# A minibinder for an RmlC-like jelly roll fold protein

The surface this binder covers runs across the target's N-terminal helices and onto the neighbouring β-strands. The target is an RmlC-like jelly roll fold protein from unclassified Caudoviricetes, possibly just one domain of it, and the binder has 90 residues.

Target: MQVSAAINGVRVTPPSQTDLMIESFKENIGELANHLRAMDNDTTSIVEYFASDSYVREMVIPAGTCVIGRVHKTDCINILLEGDIVIVDNDGNRKEMKAPKVFIAKAGHQKAGFALTDTRWLNCFSCKEEQLSDVVNHFTVETEEEYMRLLENKL

Starting binder: NKNIDEAFSFRFLYEEIKNEKAKEFVVDLPFFLIFNILTLQKAVEEKGLEEVIDEFLDEAMEEFKEYGGSEEAAKRLKKGLKKFLKKVLS

In silico complex, binder last:
């Protein structure tokens, strides 16, 4: 079965130079995320911070955990506060990130990550406190397909 | 306190693996699964759930052992992944 031929480490990382491979990754990550969404997630935890018009969402990811993130509607500041993590994004780029690091996460991209060590990953937003239950849906959607539909509906 | 991100974990096994190549294999398993989930779903339609899971896991565990994973670790990893794959592919 072709599945076993892709287990070698080089071939589990999508090459960024092939549009077919990138398109397959986007479709596959969305499908896996849909199945995982139907399951309870008691593996990671969320810590939330509100101050005036600021919101920080911290994800605590134990070592040995794979996480599929939601898709941001706008670019946002991210902080890798603690830990080492391998990231594969929608463009097929695989990289290892080591804390501490401050960076901008691009809108429209869904990522998968594997925590090599216990990891603390922060998303930072401008947000009012009374929108706590709506904050995640205000800033994110579940898949890249949903993001593209939002862009089309606004045109 | 709603956790909306999707996750699954190899934590107990991952921390116990001493061989660095075998650890790297476990790191890449979720990405490999992401790359192949649609192919596995198609195979389930043709062969059935149990056969597809057993074939996938048997091949994955042989490669894990080729990278220096122990037979005991392979059995534990296979058991955990089988439970997970049954949920994801059904």
């Amino acid at each position: 079965m072709q599945v076993s031929a892709a287990i070698n480490g080089v071939r589990v990382t999508p090459p960024s130079q092939t549009d077919l491979m990138i398109e397959s990754f986007k479709e596959n990550i969305g499908e896996l995320a849909n199945h995982l969404r139907a399951m309870d997630n008691d593996t990671t935890s969320i810590v939330e911070y509100f101050a005036s018009d600021s919101y920080v969402r911290e994800m605590v990811i134990p070592a040995g955990t794979c996480v599929i993130g939601r898709v941001h509607k706008t670019d946002c500041i991210n902080i890798l506060l603690e830990g080492d993590i391998v990231i594969v994004d929608n463009d097929g780029n695989r990289k290892e990130m080591k804390a501490p690091k401050v960076f901008i996460a691009k809108a429209g991209h869904q990522k998968a990550g594997f925590a090599l060590t216990d990891t603390r990953w922060l998303n930072c937003f401008s947000c009012k406190e009374e929108q706590l239950s709506d904050v995640v849906n205000h800033f994110t959607v579940e898949t890249e397909e949903e993001y593209m539909r939002l862009l089309e509906n606004k045109l | 306190n709603k956790n909306i991100d999707e996750a699954f974990s190899f934590r107990f096994l991952y921390e116990e693996i001493k061989n660095e190549k075998a650890k790297e294999f476990v790191v890449d398993l979720p990405f490999f699964l992401i790359f192949n989930i649609l192919t596995l779903q198609k195979a389930v339609e043709e062969k059935g759930l149990e056969e597809v899971i057993d074939e996938f896991l048997d091949e994955a565990m042989e490669e894990f052992k080729e990278y220096g994973g122990s037979e005991e670790a392979a059995k534990r990893l296979k058991k955990g992944l089988k439970k997970f794959l049954k949920k994801v592919l059904s």

All structures and outcomes here are computed, and none is confirmed by experiment. Each round changes the best design so far, which I call the reference. Changes always refer to binder residues.

## Helix 1 and the segment before it

Round 1 is the variant S9G/F32W/F35Y. Predicted verdict: stabilizing for binding. Binder position 9 gives up its contacts with target T65. W32 keeps target V3 and trades V12 for A5 and R11, while Y35 adds target V10 and M21 to the old F25 contact, plus a backbone hydrogen bond to N28. The larger aromatics may cover more of the target's N-terminal region, though no single change can take the credit. This becomes the reference.

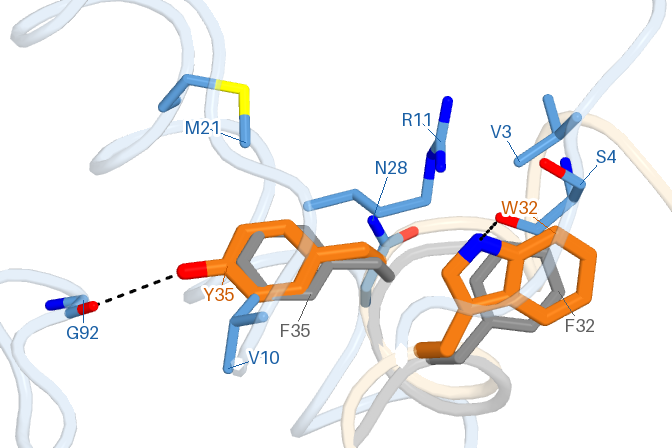
F32W and F35Y near target V3, V10, R11, M21 and N28, with old side chains gray, new ones orange and target residues blue. Only one of the repeated predictions is pictured each time, with dashes for its possible hydrogen bonds; only those that persist from model to model count as bonds in the text.

Round 2 looks at Y14F. Predicted call: does essentially nothing to binding. The ring still lies against target G64, F114 and L116, but loses A63 and the hydrogen bond to the L116 backbone. The hydroxyl seems dispensable, and the reference keeps Y14.

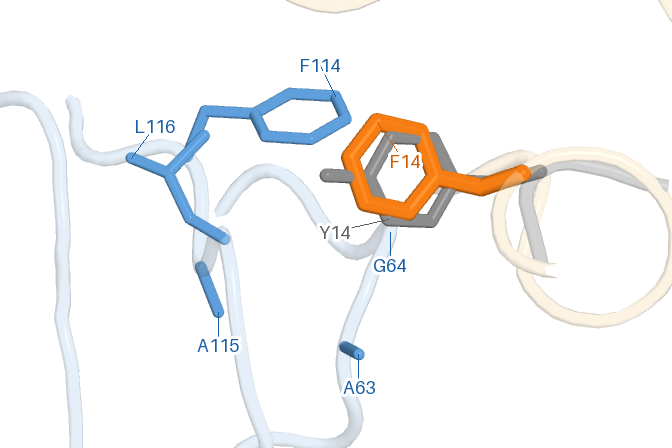
Y14F beside target A63, G64, F114 and L116.

In round 3, Y14L/Y35K is predicted to reduce affinity sharply compared with the reference. Binder L14 touches only target F114. K35 retains the backbone bond to target N28 but loses V10, M21 and F25. Both positions give up a broad ring against a largely nonpolar surface, so either could be responsible.

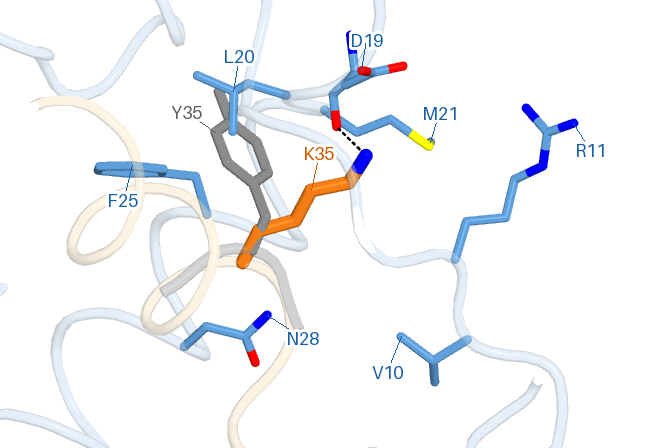
Y35K with target V10, M21, F25 and N28.

My read on round 4, P30L: probably a large loss in affinity. The proline sits against target C66 and F114, whereas leucine keeps only F114, and nearby binder V27 loses target V86 and L116. I infer that there is little room here and the larger side chain displaces its neighbours.

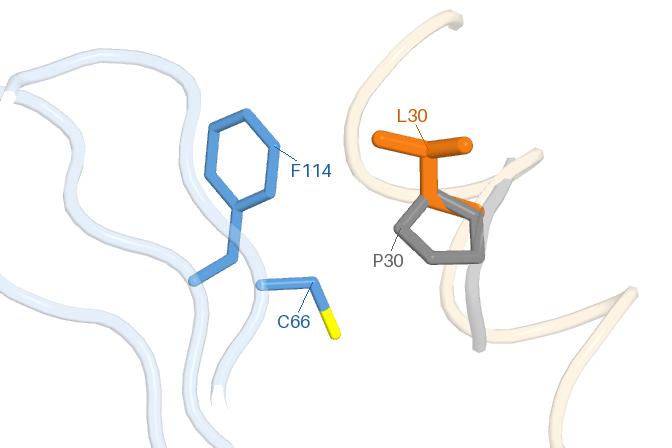
P30L next to target C66 and F114.

Round 5 brings I37F, and the predicted verdict is stabilizing. Isoleucine rests on target N28 and E31. Phenylalanine keeps E31, reaches L32 and H35, and hydrogen-bonds to N28 through its backbone, although binder I34 and Y35 lose their bonds to that residue. The ring plausibly covers more of this target helix. F37 joins the reference.

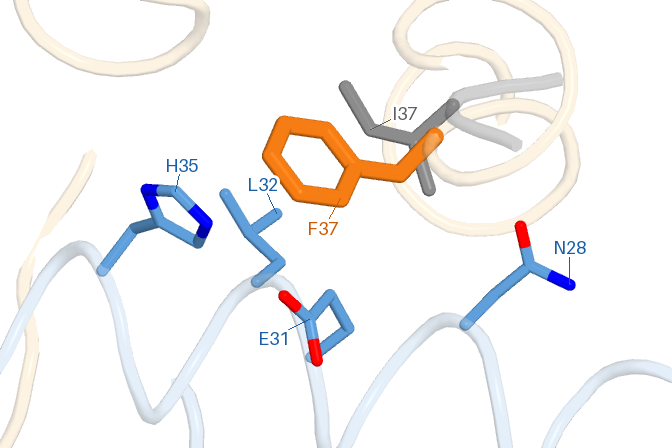
I37F along target N28, E31, L32 and H35.

## Beside the target's H35

Round 6 looks at Q41L, and the prediction is no appreciable effect on binding. A hydrogen bond to target H35 becomes a nonpolar contact with the same residue, apparently an even trade.

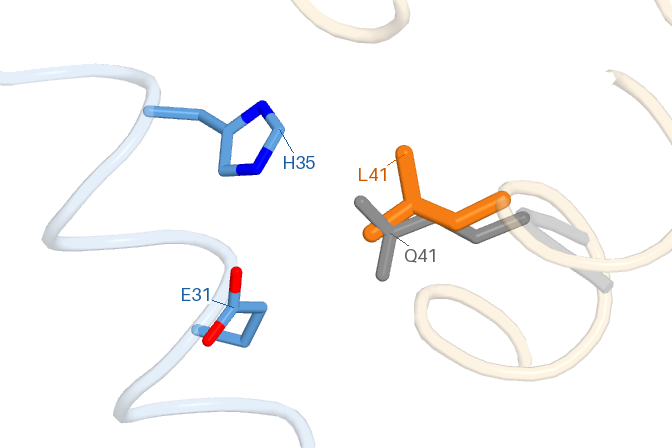
Q41L near target E31 and H35.

In round 7, Q41R is predicted to preserve the reference's affinity. Arginine only grazes target H35, so the glutamine's hydrogen bond appears to be worth little.

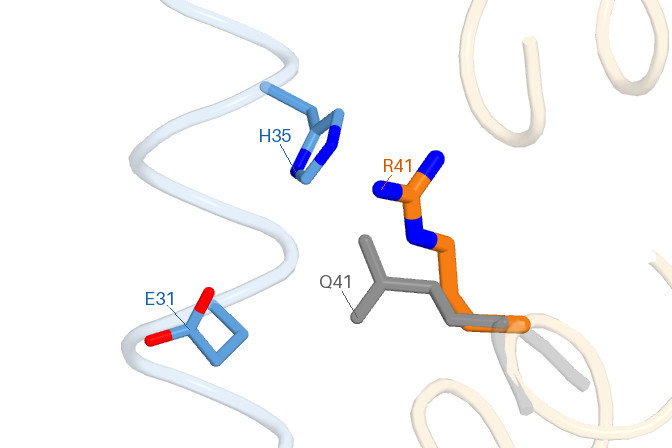
Q41R near target E31 and H35.

My read on round 8, Q41K: probably no real difference in affinity. Lysine keeps a hydrogen bond to target H35 but forms no salt bridge with nearby E31. Position 41 looks tolerant, and the reference keeps glutamine.

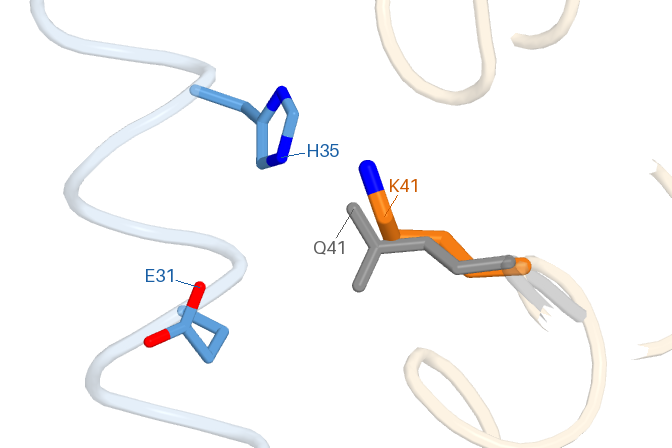
Q41K near target E31 and H35.

## The target's sheet and its edge

Round 9 is F31R/E59I. Predicted verdict: strongly destabilizing for binding. Binder F31 lies on a hydrophobic patch made of target V86, V88, A112, G113 and F114. Arginine keeps only V88 of these and, despite new contacts including a hydrogen bond to the G92 backbone, puts its charge close to target R94. I59 touches target A5, where glutamate hardly made contact at all. I suspect the lost ring and charge repulsion, but the changes are not separated.

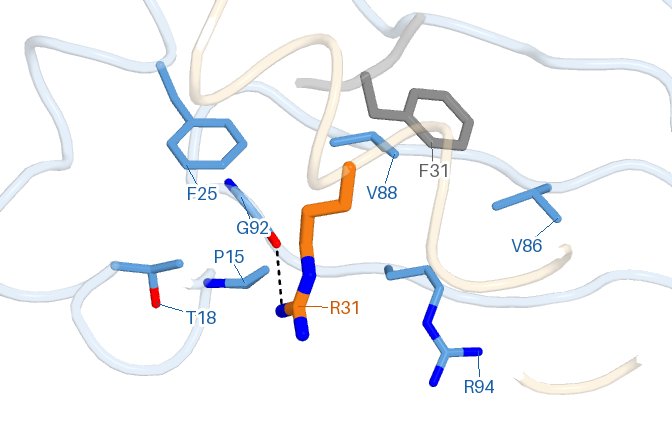
F31R among target P15, F25, V86, V88, G92 and R94.

Round 10 looks at F8N/P30A. Predicted call: enhances binding. The pose shifts, and binder residue 8 moves its backbone pairing from target C66 to I68, also hydrogen-bonding to T44 and touching M59. Binder F10 now pairs with target C66, and binder F12 with target G64. A30 keeps the proline's contacts with target C66 and F114, consistent with a small side chain fitting there. The longer strand pairing may explain the gain, though I can't assign it to either change. Both carry forward.

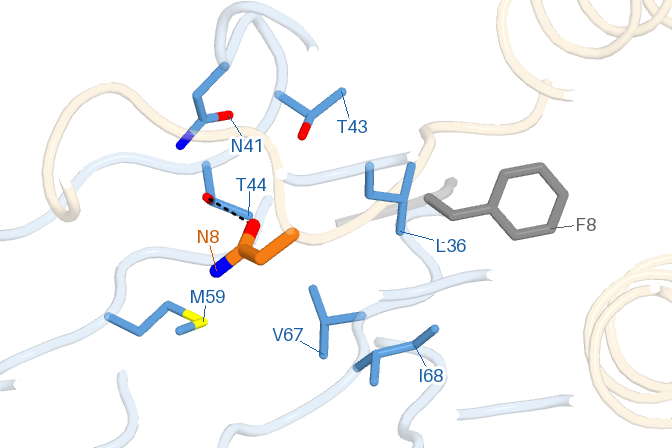
F8N, with the old binder laid onto the new pose, near target T44, M59 and I68.

In round 11, G9W/K47F is predicted to bind more weakly than the reference. Tryptophan settles against target L32, L36 and C66, which glycine only brushes, and pairs with the C66 backbone. Binder F47 gains a contact with target N8. However, binder N8 and F10 lose their backbone bonds to target I68 and C66, so the added bulk may cost the strand its register.

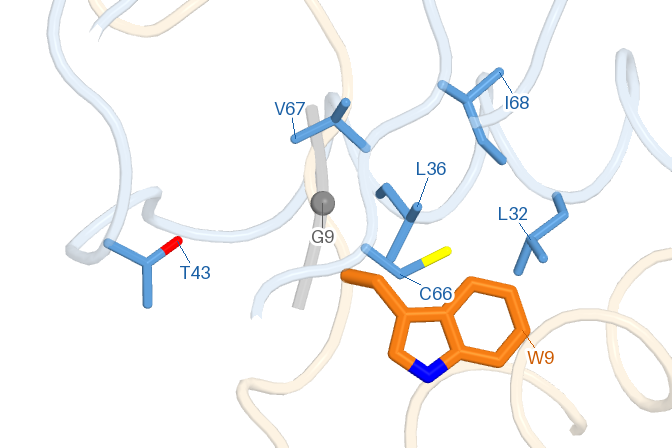
G9W among target L32, L36, C66 and I68.

My read on round 12, F12K/E59D: probably a large drop in affinity. Binder F12 pairs with target G64 and covers C66 and F114, but lysine holds no steady contact. D59 also has none, where glutamate had little to lose. The pose shifts and binder N8 and F10 lose their pairing too, which points toward position 12 without isolating it.

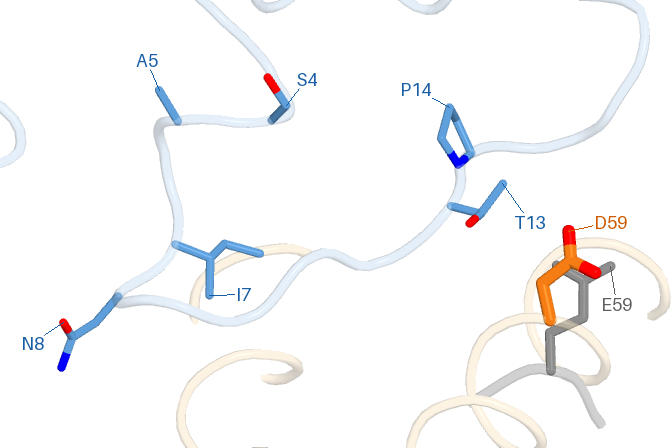
E59D near target S4, A5 and I7.

## The helix face and its flanks

Round 13 is I34K/Y35L, with a predicted verdict of strongly destabilizing. In the reference, binder I34 touches target I29, and Y35 spans target P14, P15, F25 and V88. The variant cannot be placed on the target with confidence, so its contacts are unknown. A charge in a nonpolar site and a missing ring are both plausible causes.

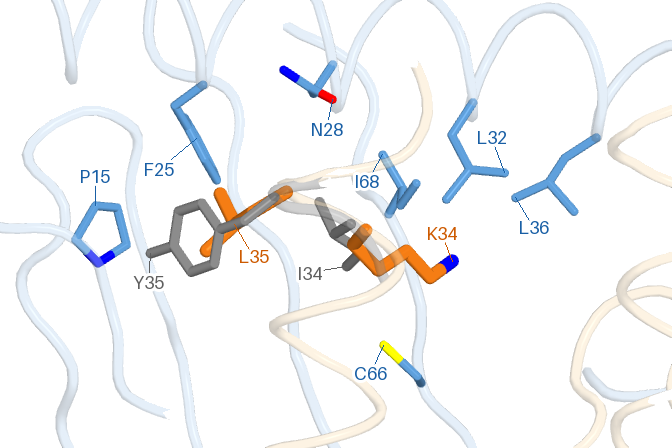
I34K/Y35L laid onto the earlier design's pose, near target P15, F25, N28, L32 and I68.

Round 14 looks at V26A/E59L. Predicted call: greatly reduces binding. Binder V26 leans on target F114, which alanine scarcely reaches, and L59 loses the glutamate's faint contact with target S4 and A5. Thinner packing on F114 is a reasonable guess. Still, each variant at position 59 has fared badly alongside another change, so a role for E59, perhaps within the binder's own fold, remains open.

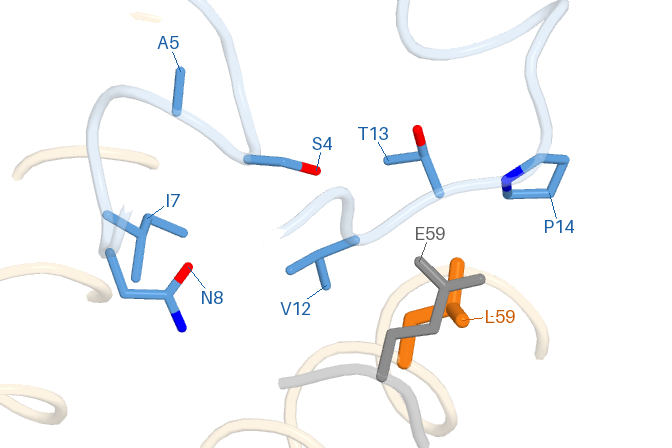
E59L near target S4, A5 and I7.

In round 15, I34V is predicted to leave affinity level with the reference. Valine keeps target I29 and also touches L32, I68 and A112. The extra contacts bring no clear gain, suggesting that either branched hydrophobic residue serves. I34 stays.

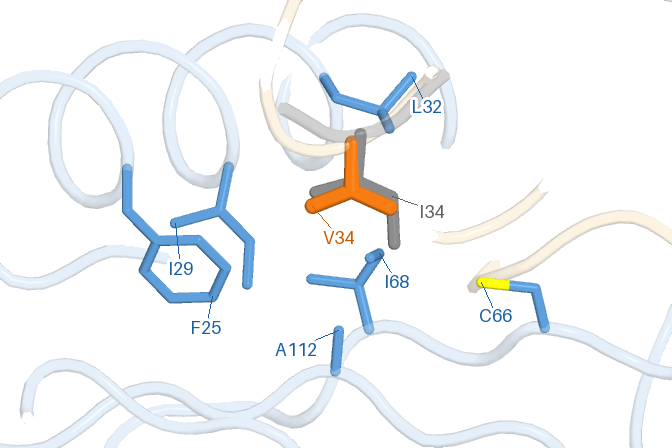
I34V among target I29, L32, I68 and A112.

My read on round 16, F12T/A60E: probably much the same affinity. Threonine loses target C66 but keeps F114 and the backbone pairing with G64, adding another hydrogen bond to G64. Binder E60 bonds to the backbone of target A5, where alanine had no steady contact. Position 12 may need strand pairing more than a ring, although E60 could be compensating. The reference is unchanged.

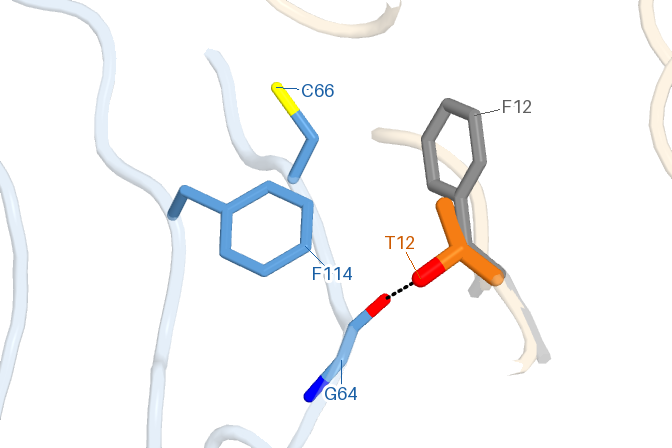
F12T beside target G64, C66 and F114.

Round 17 is N3Y/E15Y/Q41N. Predicted verdict: destabilizing. Binder position 3 goes from grazing target R57 to grazing E48. Y15 keeps target A63 and removes a like charge near D118, while N41 loses the hydrogen bond to target H35. That bond looked expendable earlier, so these contacts don't explain the loss well.

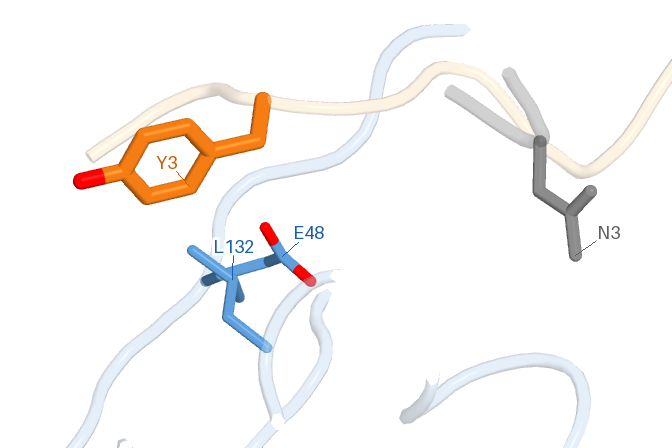
N3Y, with the old binder laid onto the new pose, near target E48 and L132.

Round 18 looks at V27A. Predicted call: greatly reduces binding. Both side chains touch target F114, but with alanine the pose shifts. The contacts alone don't account for so large an effect, though valine's bulk may help seat the helix on the sheet.

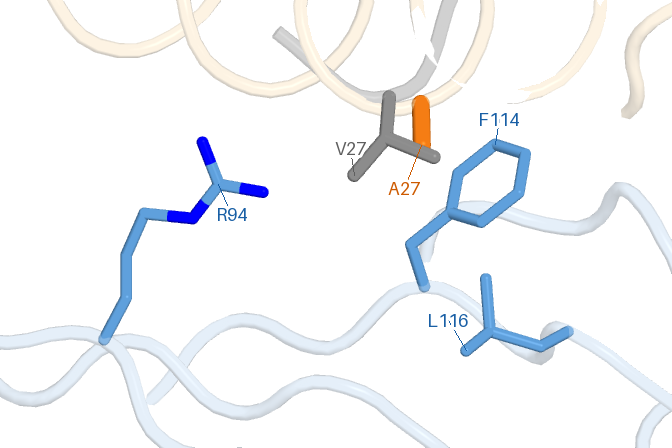
V27A near target R94, F114 and L116.

## The whole interface

The best design comes from round 10 and carries F8N/S9G/P30A/F32W/F35Y/I37F. It is predicted to bind far better than the start, with a confidently modelled interface.

Final binder: NKNIDEANGFRFLYEEIKNEKAKEFVVDLAFWLIYNFLTLQKAVEEKGLEEVIDEFLDEAMEEFKEYGGSEEAAKRLKKGLKKFLKKVLS

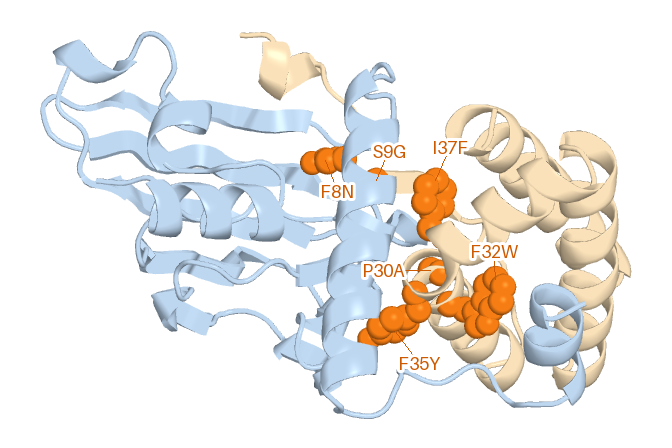
The final complex, with the target pale blue, the binder pale orange and side chains that differ from the start as orange spheres.

The predictions favor a binder that pairs its backbone with the target's strand edge, using binder N8, F10 and F12 against target I68, C66 and G64. Glycine at binder position 9 suits that arrangement, and threonine appears workable at 12.

They also favor hydrophobic cover around target F114 and the V86/V88 patch: an aromatic at binder position 14, valines at 26 and 27, a small residue at 30 and phenylalanine at 31. Along the target's N-terminal region and helices, the preferred pattern is aromatics at binder 32, 35 and 37, with isoleucine or valine at 34. Position 41 accepts varied side chains.

The clearest things to avoid are leucine at binder position 30 and alanine at 27. Evidence from combined changes also argues against positive charges at 12, 31, 34 or 35, trimming 14 or 26, bulk at 9, and replacing E59.